An antibody aimed at this site on the FDX-ACB domain of the phenylalanine--tRNA ligase beta subunit from Cupriavidus pinatubonensis faced a mixed surface. Greasy side chains lay among acids and bases, largely on helices, and covering the former risked stripping water from the latter. Nothing was measured: all structures and binding effects here were computed.

Target: SKFPAAVRDLAVVVKQSVRVQDMLDSMRAALDKQGCGRFCQSLVLFDEFRPKAASAAIGADEKSLAFRVTLQDTGSTLQDETVDSAVRCMVDALGEAFQARLR

Starting antibody Fv: VH: QVQLVQSGAEVKKPGSSVKVSCKASGGSFSNYAYHWVRQAPGQGLEYLGYIFSLYRNINYNEKFKGRVTITADKSTSTAYMELSSLRSEDTAVYYCARLGAYYPGTKTGYWGQGTMVTVSS VL: DVVMTQSPLSLPVTLGQPASISCRSSQSLVVFLGDNRLYWFQQRPGQSPRRLIYKASDRDSGVPDRFSGSGSGTDFTLKISRVEAEDVGVYYCMQGVGSHGTFGQGTKLEIK

Predicted structure:
């Protein structure tokens, strides 16, 4: 495409039992519901951290995951407000489904 | 439009179990977390746990872990909470609720009507 | 567990006057993009609870604009700009950040 892509990284903490594919499916469904699914070029996990022992930030039964979403419109440059709204819907979906929180 | 309709009041003896149902209507069942909350007479709200049935993500308040079991049946759009080894202090109104705010334009919380559970000998 | 502490626990208010309820959490409730997973519920006498506010400041559909939520991190406030007779009840804050939710003790609002 001639128009720039918007890239956002999401870093979240969830219980270790939460399946990564379920998280990806949840975020994709949120994008579709927001009307932004057609802009999604990629949504991938690119980092994972599983602590050996509990810390103040991440419990022993938790893990930290980082996702990268790439959004692009073939007909225009996506506005930051549109991108930020899409990301907000994705993170809200993760919070509801998995009690995800900021890393 | 969304309604959460709970099963009727129950009277139980100590040591027994109770299973409360919460039927959701007017929308998708699997895309939401269903929370269970109780309220003893004259007391505040106490959280029990939740289920998100699409991904079978279930979490419990540690105070009740081992006695509470939360399940869901997608085919009937019904969430369940079962509390075992009942004691008199479990006498309360039990609520199911959809408390999330995760979809634009549909971000409304819903509560069931409550189910009174009385535990007495 | 995340501990939620409300004050005051009893709040007598004159009709038409403002009311303010404080909620403090033992941990930060900040999630993504500066949002806070903090809810406010109203329970009128004899009724199920009703959600008023989510994300600390967003009103549910149908909640009058005299209700407002504010705060971030660990300190949150629910305000009613002009109390009406229908506002009598108990108000609860709840956090949605921990592995399970927890409620504050409740604030009973009464007309004096």
């Amino acid at each position: 495409s001639k128009f720039p892509a918007a890239v956002r990284d999401l870093a979240v903490v969830v219980k270790q039992s939460v399946r990564v594919q379920d998280m990806l499916d949840s975020m994709r469904a949120a994008l579709d519901k927001q009307g932004c699914g057609r802009f999604c070029q990629s949504l991938v996990l690119f980092d994972e951290f599983r602590p050996k022992a509990a810390s103040a930030a991440i419990g022993a039964d938790e893990k930290s995951l980082a996702f990268r979403v790439t959004l692009q419109d073939t007909g225009s440059t996506l506005q930051d407000e549109t991108v930020d709204s899409a990301v907000r819907c994705m993170v809200d979906a993760l919070g509801e489904a998995f009690q995800a929180r900021l890393r | 439009q969304v309604q959460l309709v709970q099963s009727g009041a129950e009277v139980k003896k100590p040591g027994s179990s109770v299973k409360v149902s919460c039927k959701a209507s007017g929308g998708s069942f699997s895309n939401y977390a269903y929370h269970w909350v109780r309220q003893a007479p004259g007391q505040g709200l106490e959280y029990l746990g939740y289920i998100f049935s699409l991904y079978r993500n279930i979490n419990y308040n540690e105070k009740f872990k081992g006695r509470v079991t939360i399940t869901a049946d997608k085919s009937t759009s019904t969430a369940y909470m079962e509390l075992s080894s009942l004691r008199s202090e479990d006498t309360a109104v039990y609520y199911c609720a959809r408390l999330g705010a995760y979809y634009p334009g549909t971000k409304t919380g819903y509560w069931g009507q409550g189910t009174m559970v009385t535990v007495s000998s | 567990d995340v501990v939620m502490t409300q004050s005051p626990l009893s709040l007598p208010v004159t009709l038409g006057q403002p009311a303010s309820i404080s909620c403090r959490s033992s941990q930060s409730l900040v999630v993504f993009l500066g949002d806070n997973r903090l809810y406010w519920f109203q329970q009128r006498p004899g009724q199920s609870p009703r959600r008023l506010i989510y994300k600390a400041s967003d009103r549910d559909s149908g909640v009058p604009d005299r209700f407002s939520g504010s705060g971030s991190g660990t300190d949150f406030t629910l305000k009613i700009s002009r109390v009406e007779a229908e506002d009598v009840g108990v108000y609860y804050c709840m956090q949605g950040v921990g592995s399970h939710g927890t409620f504050g003790q409740g604030t009973k609002l009464e007309i004096k």

Numbering runs sequentially along each chain. Each trial edited the incumbent, the best design so far, and was compared with it.

## Trial 1: Two histidines

Heavy-chain Tyr55His with light-chain Arg37His underperformed in silico. The tyrosine had rested against target Asp22, Ser26, Ala97 and Phe98 and hydrogen-bonded to the Ser26 backbone, while the arginine had bonded to the target's Val91 backbone. Histidine may have lacked the reach, but the variant could not be placed reliably.

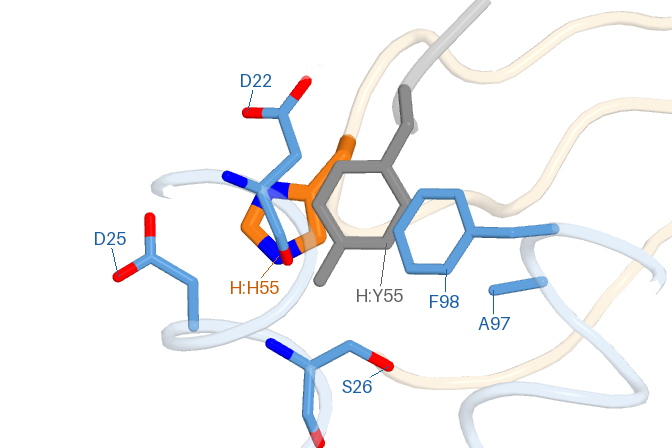
Heavy-chain Tyr55His, old side chain gray and new orange, with target Asp22, Ser26, Ala97 and Phe98 in blue. In every panel, a dashed line is a polar contact in that particular model; a bond that most other predictions lack is treated as absent in the text.

## Trial 2: Both positions 33

Heavy-chain Ala33Arg plus light-chain Leu33Gln was predicted to diminish binding. The alanine had nestled against target Glu96, hydrogen-bonding through its backbone, and the leucine had touched target Arg88. The new geometry was uncertain, leaving crowding and lost nonpolar contact as possibilities.

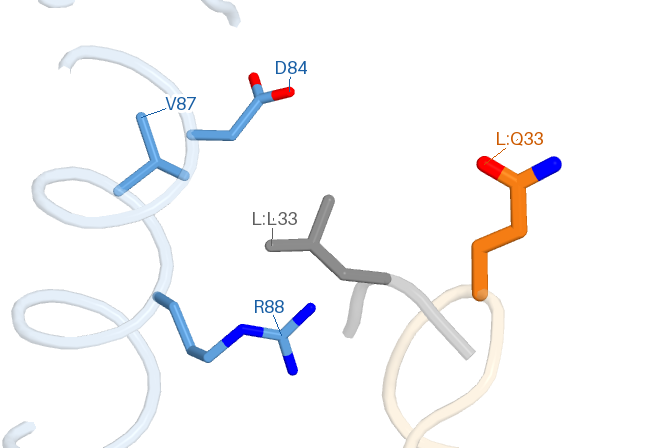
Light-chain Leu33Gln overlaid on the earlier pose, with target Asp84, Val87 and Arg88.

## Trial 3: A ring for a charge

Light-chain Lys55Tyr underperformed in silico and gave no dependable structure. This CDR-L2 lysine had formed a salt bridge with target Asp92, which probably outweighed any repulsion from nearby target Arg88.

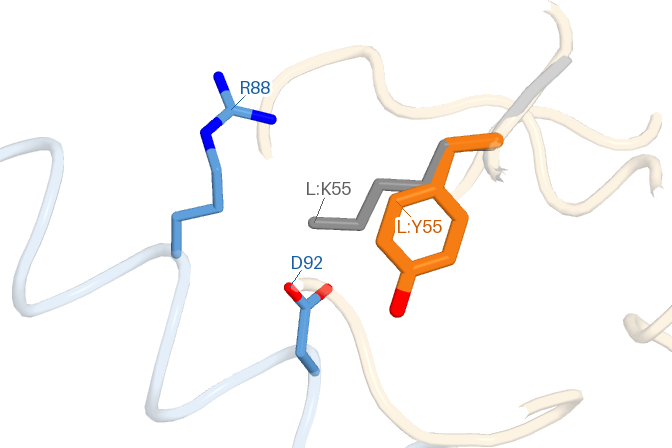
Light-chain Lys55Tyr overlaid on the earlier pose, with target Arg88 and Asp92.

## Trial 4: Two leucines

Heavy-chain Tyr55Leu and light-chain Lys55Leu together diminished predicted binding, so the starting design remained the incumbent. New contacts were unresolved, but leucine side chains could supply neither the hydrogen bond to target Ser26 nor the salt bridge to target Asp92.

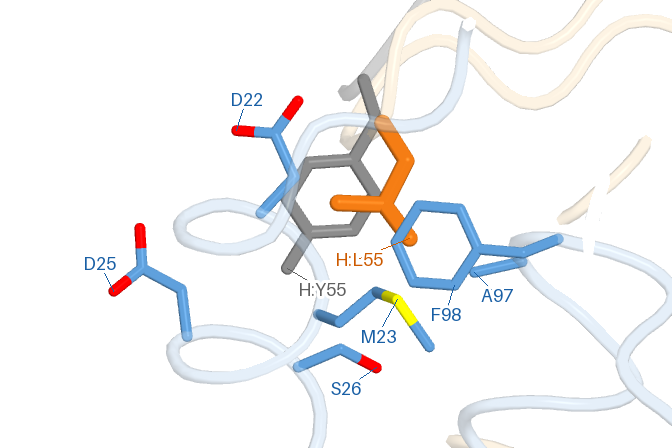
Heavy-chain Tyr55Leu overlaid on the earlier pose, with target Asp22, Ser26 and Phe98.

## Trial 5: Two tyrosines

Heavy-chain Pro104Tyr with light-chain Phe32Tyr was predicted to boost binding greatly, and both were carried forward. In CDR-H3, proline had only grazed target Gln34, whereas tyrosine leaned on target Lys33. In CDR-L1, the new ring kept target Val91 and Leu102 and added Leu10, Asp84, Val87 and Arg88. Elsewhere, heavy-chain Asn59 gained a hydrogen bond to target Gln99, and heavy-chain Tyr102 left target Ala93. Fuller coverage of the hydrophobic patch plausibly helped, though neither edit was tested alone.

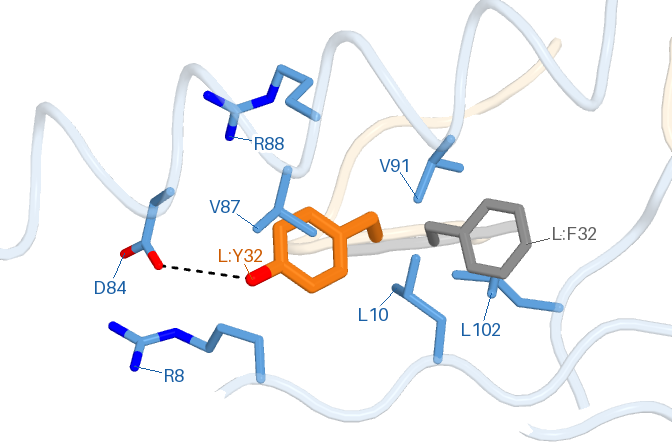
Light-chain Phe32Tyr with target Leu10, Val87, Arg88, Val91 and Leu102.

## Trial 6: Two phenylalanines

Heavy-chain Tyr55Phe and Tyr104Phe underperformed the new incumbent by a wide margin in silico. Both kept their rings but lost their hydroxyls, suggesting a polar role near target Ser26 or Lys33, their respective former neighbours. No trustworthy arrangement emerged to confirm it.

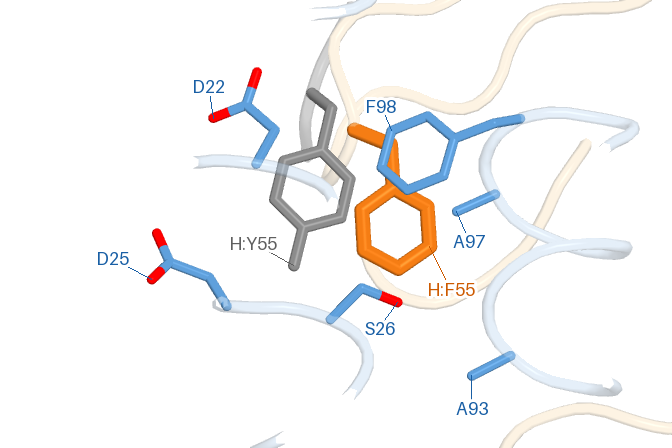
Heavy-chain Tyr55Phe overlaid on the earlier pose, with target Asp22, Ser26 and Phe98.

## Trial 7: Larger side chains

Heavy-chain Ala33Leu plus Tyr104Trp sharply diminished predicted binding. Extra bulk might have disturbed the alanine's backbone bond to target Glu96 or the ring's fit against target Lys33, but the modelled complex was too uncertain to tell.

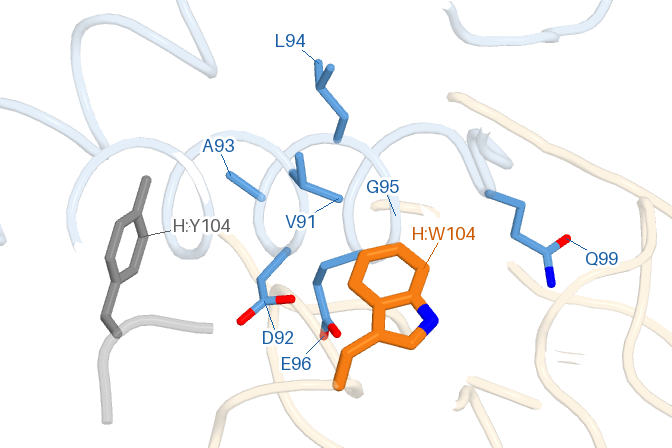
Heavy-chain Tyr104Trp overlaid on the earlier pose, with target Asp92, Ala93 and Glu96.

## Trial 8: Valine and glycine

With heavy-chain Asn57Val and Tyr104Gly, the design underperformed heavily in silico and found no clear placement. The asparagine had touched target Phe98 and bonded to the Ala97 backbone. Valine gave up that bond, while glycine removed the ring beside target Lys33 and perhaps loosened CDR-H3.

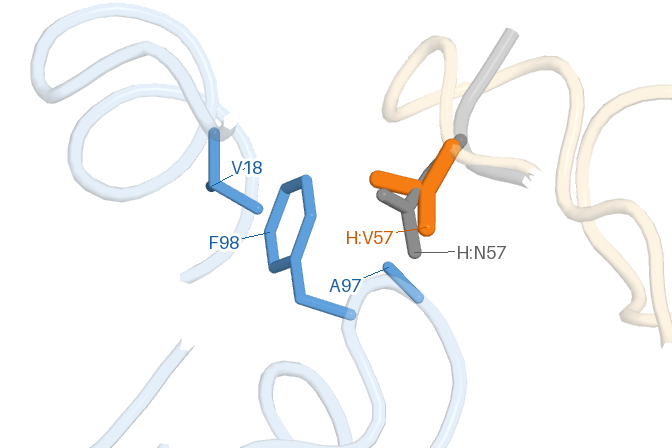
Heavy-chain Asn57Val overlaid on the earlier pose, with target Val18, Ala97 and Phe98.

## Trial 9: A ring swap in CDR-H1

Heavy-chain Tyr32His outperformed the incumbent in silico and was kept. Both rings merely brushed target Glu96, so the contacts did not explain the gain.

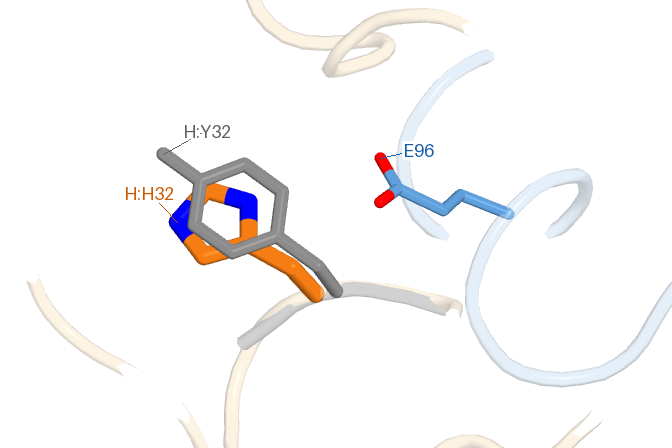
Heavy-chain Tyr32His with target Glu96.

## Trial 10: Amide to acid

Heavy-chain Asn57Asp was predicted to diminish binding severely. Asparagine had lain against target Ala97 and Phe98, hydrogen-bonding to the former's backbone. Aspartate's position was unresolved, but it would probably have set a negative charge beside a carbonyl oxygen and nonpolar side chains.

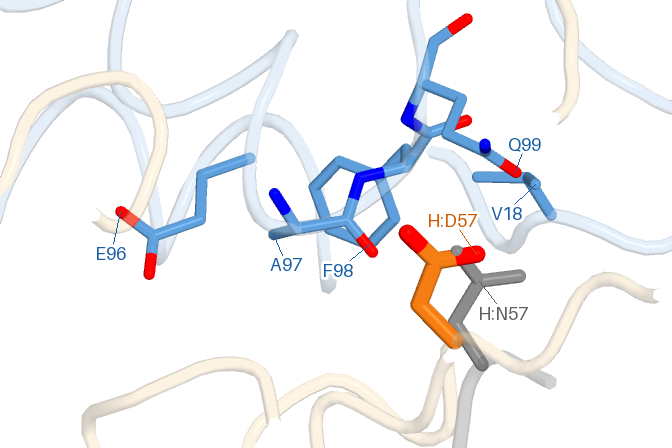
Heavy-chain Asn57Asp overlaid on the earlier pose, with target Glu96, Ala97 and Phe98.

## Trial 11: Threonine in CDR-L1

Light-chain Asp35Thr underperformed in silico. Aspartate had made a salt bridge with target Arg88, which the neutral threonine scarcely reached. Light-chain Tyr32 and Leu33 also lost target Leu10 and Arg88, respectively, and heavy-chain Asn59 lost its bond to target Gln99. The bridge may have steadied these other contacts.

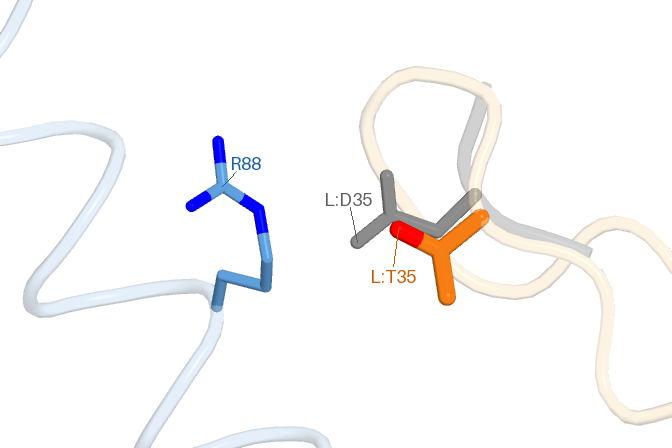
Light-chain Asp35Thr with target Arg88.

## Trial 12: Aromatic to aliphatic

Predicted binding diminished steeply with heavy-chain Phe52Leu and Tyr104Leu. The phenylalanine had covered target Glu96 and Ala97, and in this incumbent the tyrosine touched and hydrogen-bonded to target Arg88. Leucine offered neither a flat face nor a hydroxyl, a plausible cost, although its contacts could not be assigned.

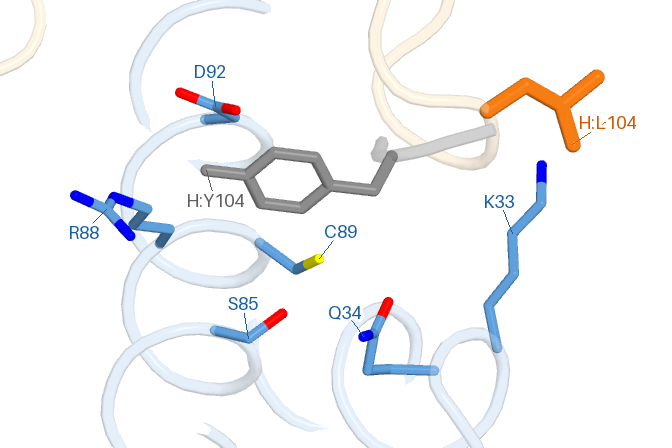
Heavy-chain Tyr104Leu overlaid on the earlier pose, with target Lys33, Arg88 and Asp92.

## Trial 13: CDR-H2 and CDR-L2

Heavy-chain Asn57Val with light-chain Asp58Asn was predicted to boost binding, and both joined the incumbent. Valine retained contact with target Phe98 but lost Ala97, while light-chain position 58 had no stable target contact before or after. Heavy-chain Tyr50 shifted its packing from target Gln99 to Ala97, heavy-chain Asn59 lost its bonds to target Lys15 and Gln99, and the light-chain Gly98 backbone bonded to that glutamine.

Neither edit could be credited alone. Still, tolerance of valine here pointed to the glycine as the likelier liability in trial 8.

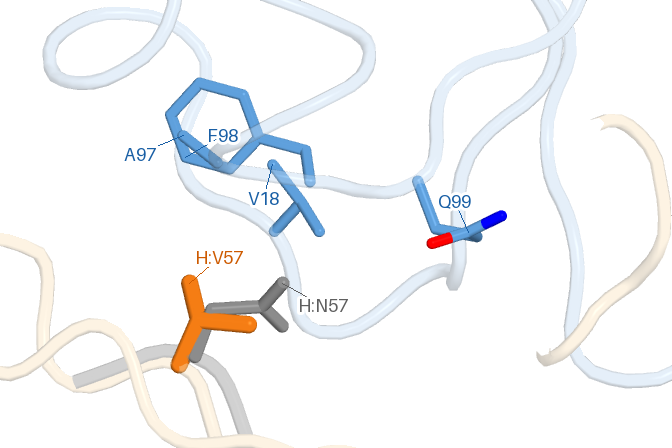
Heavy-chain Asn57Val with target Val18, Ala97, Phe98 and Gln99.

## Trial 14: Moving a ring

Light-chain Tyr32Ala and Leu33Trp strongly underperformed in silico. Of the tyrosine's patch, alanine retained only target Leu102. Tryptophan met target Val87, Arg88 and Val91 where leucine had met Asp84 and Arg88, and light-chain Asp35 lost its packing against that arginine. A ring next door apparently could not compensate, even with a new backbone bond from heavy-chain Tyr103 to target Asp92.

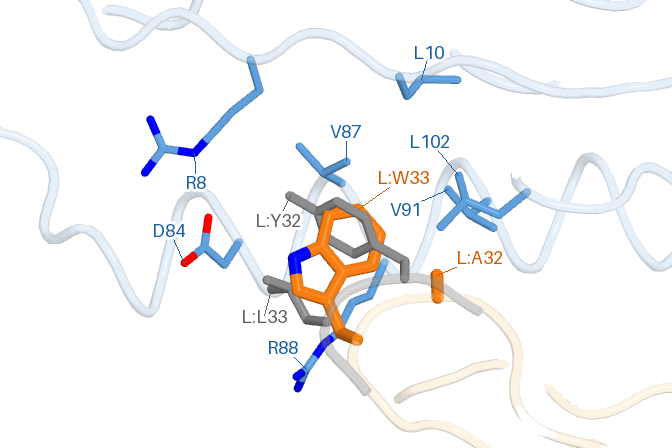
Light-chain Tyr32Ala and Leu33Trp with target Leu10, Val87, Arg88, Val91 and Leu102.

## Trial 15: Two alanines

Heavy-chain Phe52Ala plus Val57Ala was predicted to diminish binding greatly. The variant's placement was doubtful, but methyl groups were probably too small to replace the old contacts across target Glu96, Ala97 and Phe98.

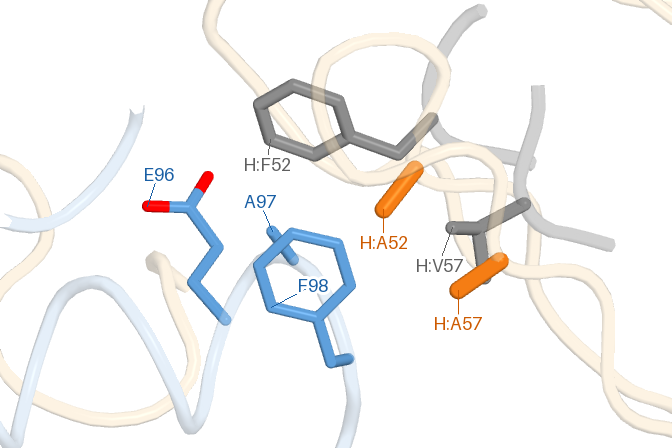
Heavy-chain Phe52Ala and Val57Ala overlaid on the earlier pose, with target Glu96, Ala97 and Phe98.

## Trial 16: Two arginines

Heavy-chain Tyr55Arg with light-chain Lys55Arg underperformed badly in silico, yielding no credible geometry. The tyrosine had spanned target Asp22, Ser26, Ala97 and Phe98, and the lysine had paired with target Asp92. Arginine's charge suited both acids, so shape may have mattered at one or both positions.

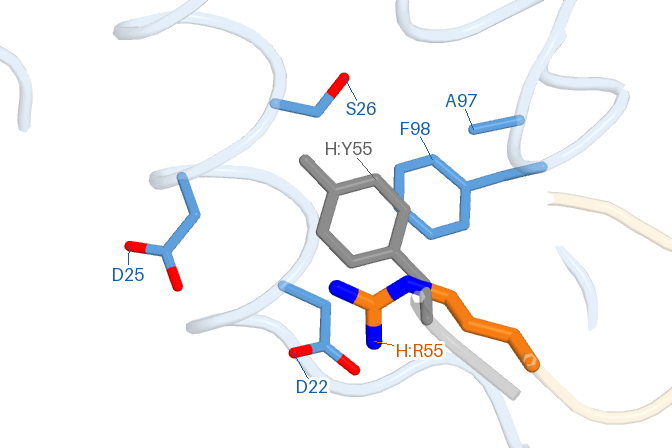
Heavy-chain Tyr55Arg overlaid on the earlier pose, with target Asp22, Asp25 and Phe98.

## What the predictions favored

The trial 13 design was best overall, far outperforming the start in silico. It carried heavy-chain Tyr32His, Asn57Val and Pro104Tyr with light-chain Phe32Tyr and Asp58Asn.

Final design: VH: QVQLVQSGAEVKKPGSSVKVSCKASGGSFSNHAYHWVRQAPGQGLEYLGYIFSLYRVINYNEKFKGRVTITADKSTSTAYMELSSLRSEDTAVYYCARLGAYYYGTKTGYWGQGTMVTVSS VL: DVVMTQSPLSLPVTLGQPASISCRSSQSLVVYLGDNRLYWFQQRPGQSPRRLIYKASNRDSGVPDRFSGSGSGTDFTLKISRVEAEDVGVYYCMQGVGSHGTFGQGTKLEIK

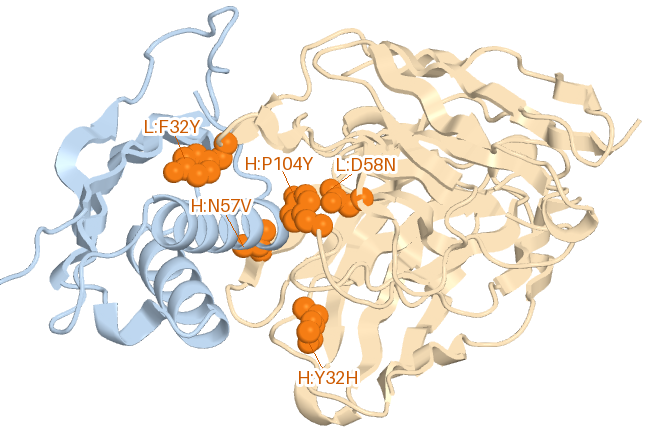
The final complex, target pale blue and binder pale orange, with side chains that differ from the start as orange spheres.

The predictions favored a broad ring, light-chain Tyr32, over the target's Leu10, Val87, Val91 and Leu102 patch. Around it, light-chain Leu33 and Asp35 gave target Arg88 a nonpolar neighbour and an opposite charge, light-chain Lys55 paired with target Asp92, and light-chain Arg37 reached the target backbone.

Across target Glu96 to Phe98, they favored small heavy-chain Ala33, aromatic Phe52 and Tyr55, and a neutral residue at heavy-chain 57, with heavy-chain Tyr50 bonding to the target backbone. Heavy-chain His32 and Tyr104 also belonged to the preferred set, though neither had a firm final contact.

The clearest things to avoid, from single edits, were an acid at heavy-chain 57 and removal of either light-chain salt bridge. Paired edits argued more tentatively against enlarging heavy-chain Ala33 or replacing the favored aromatics.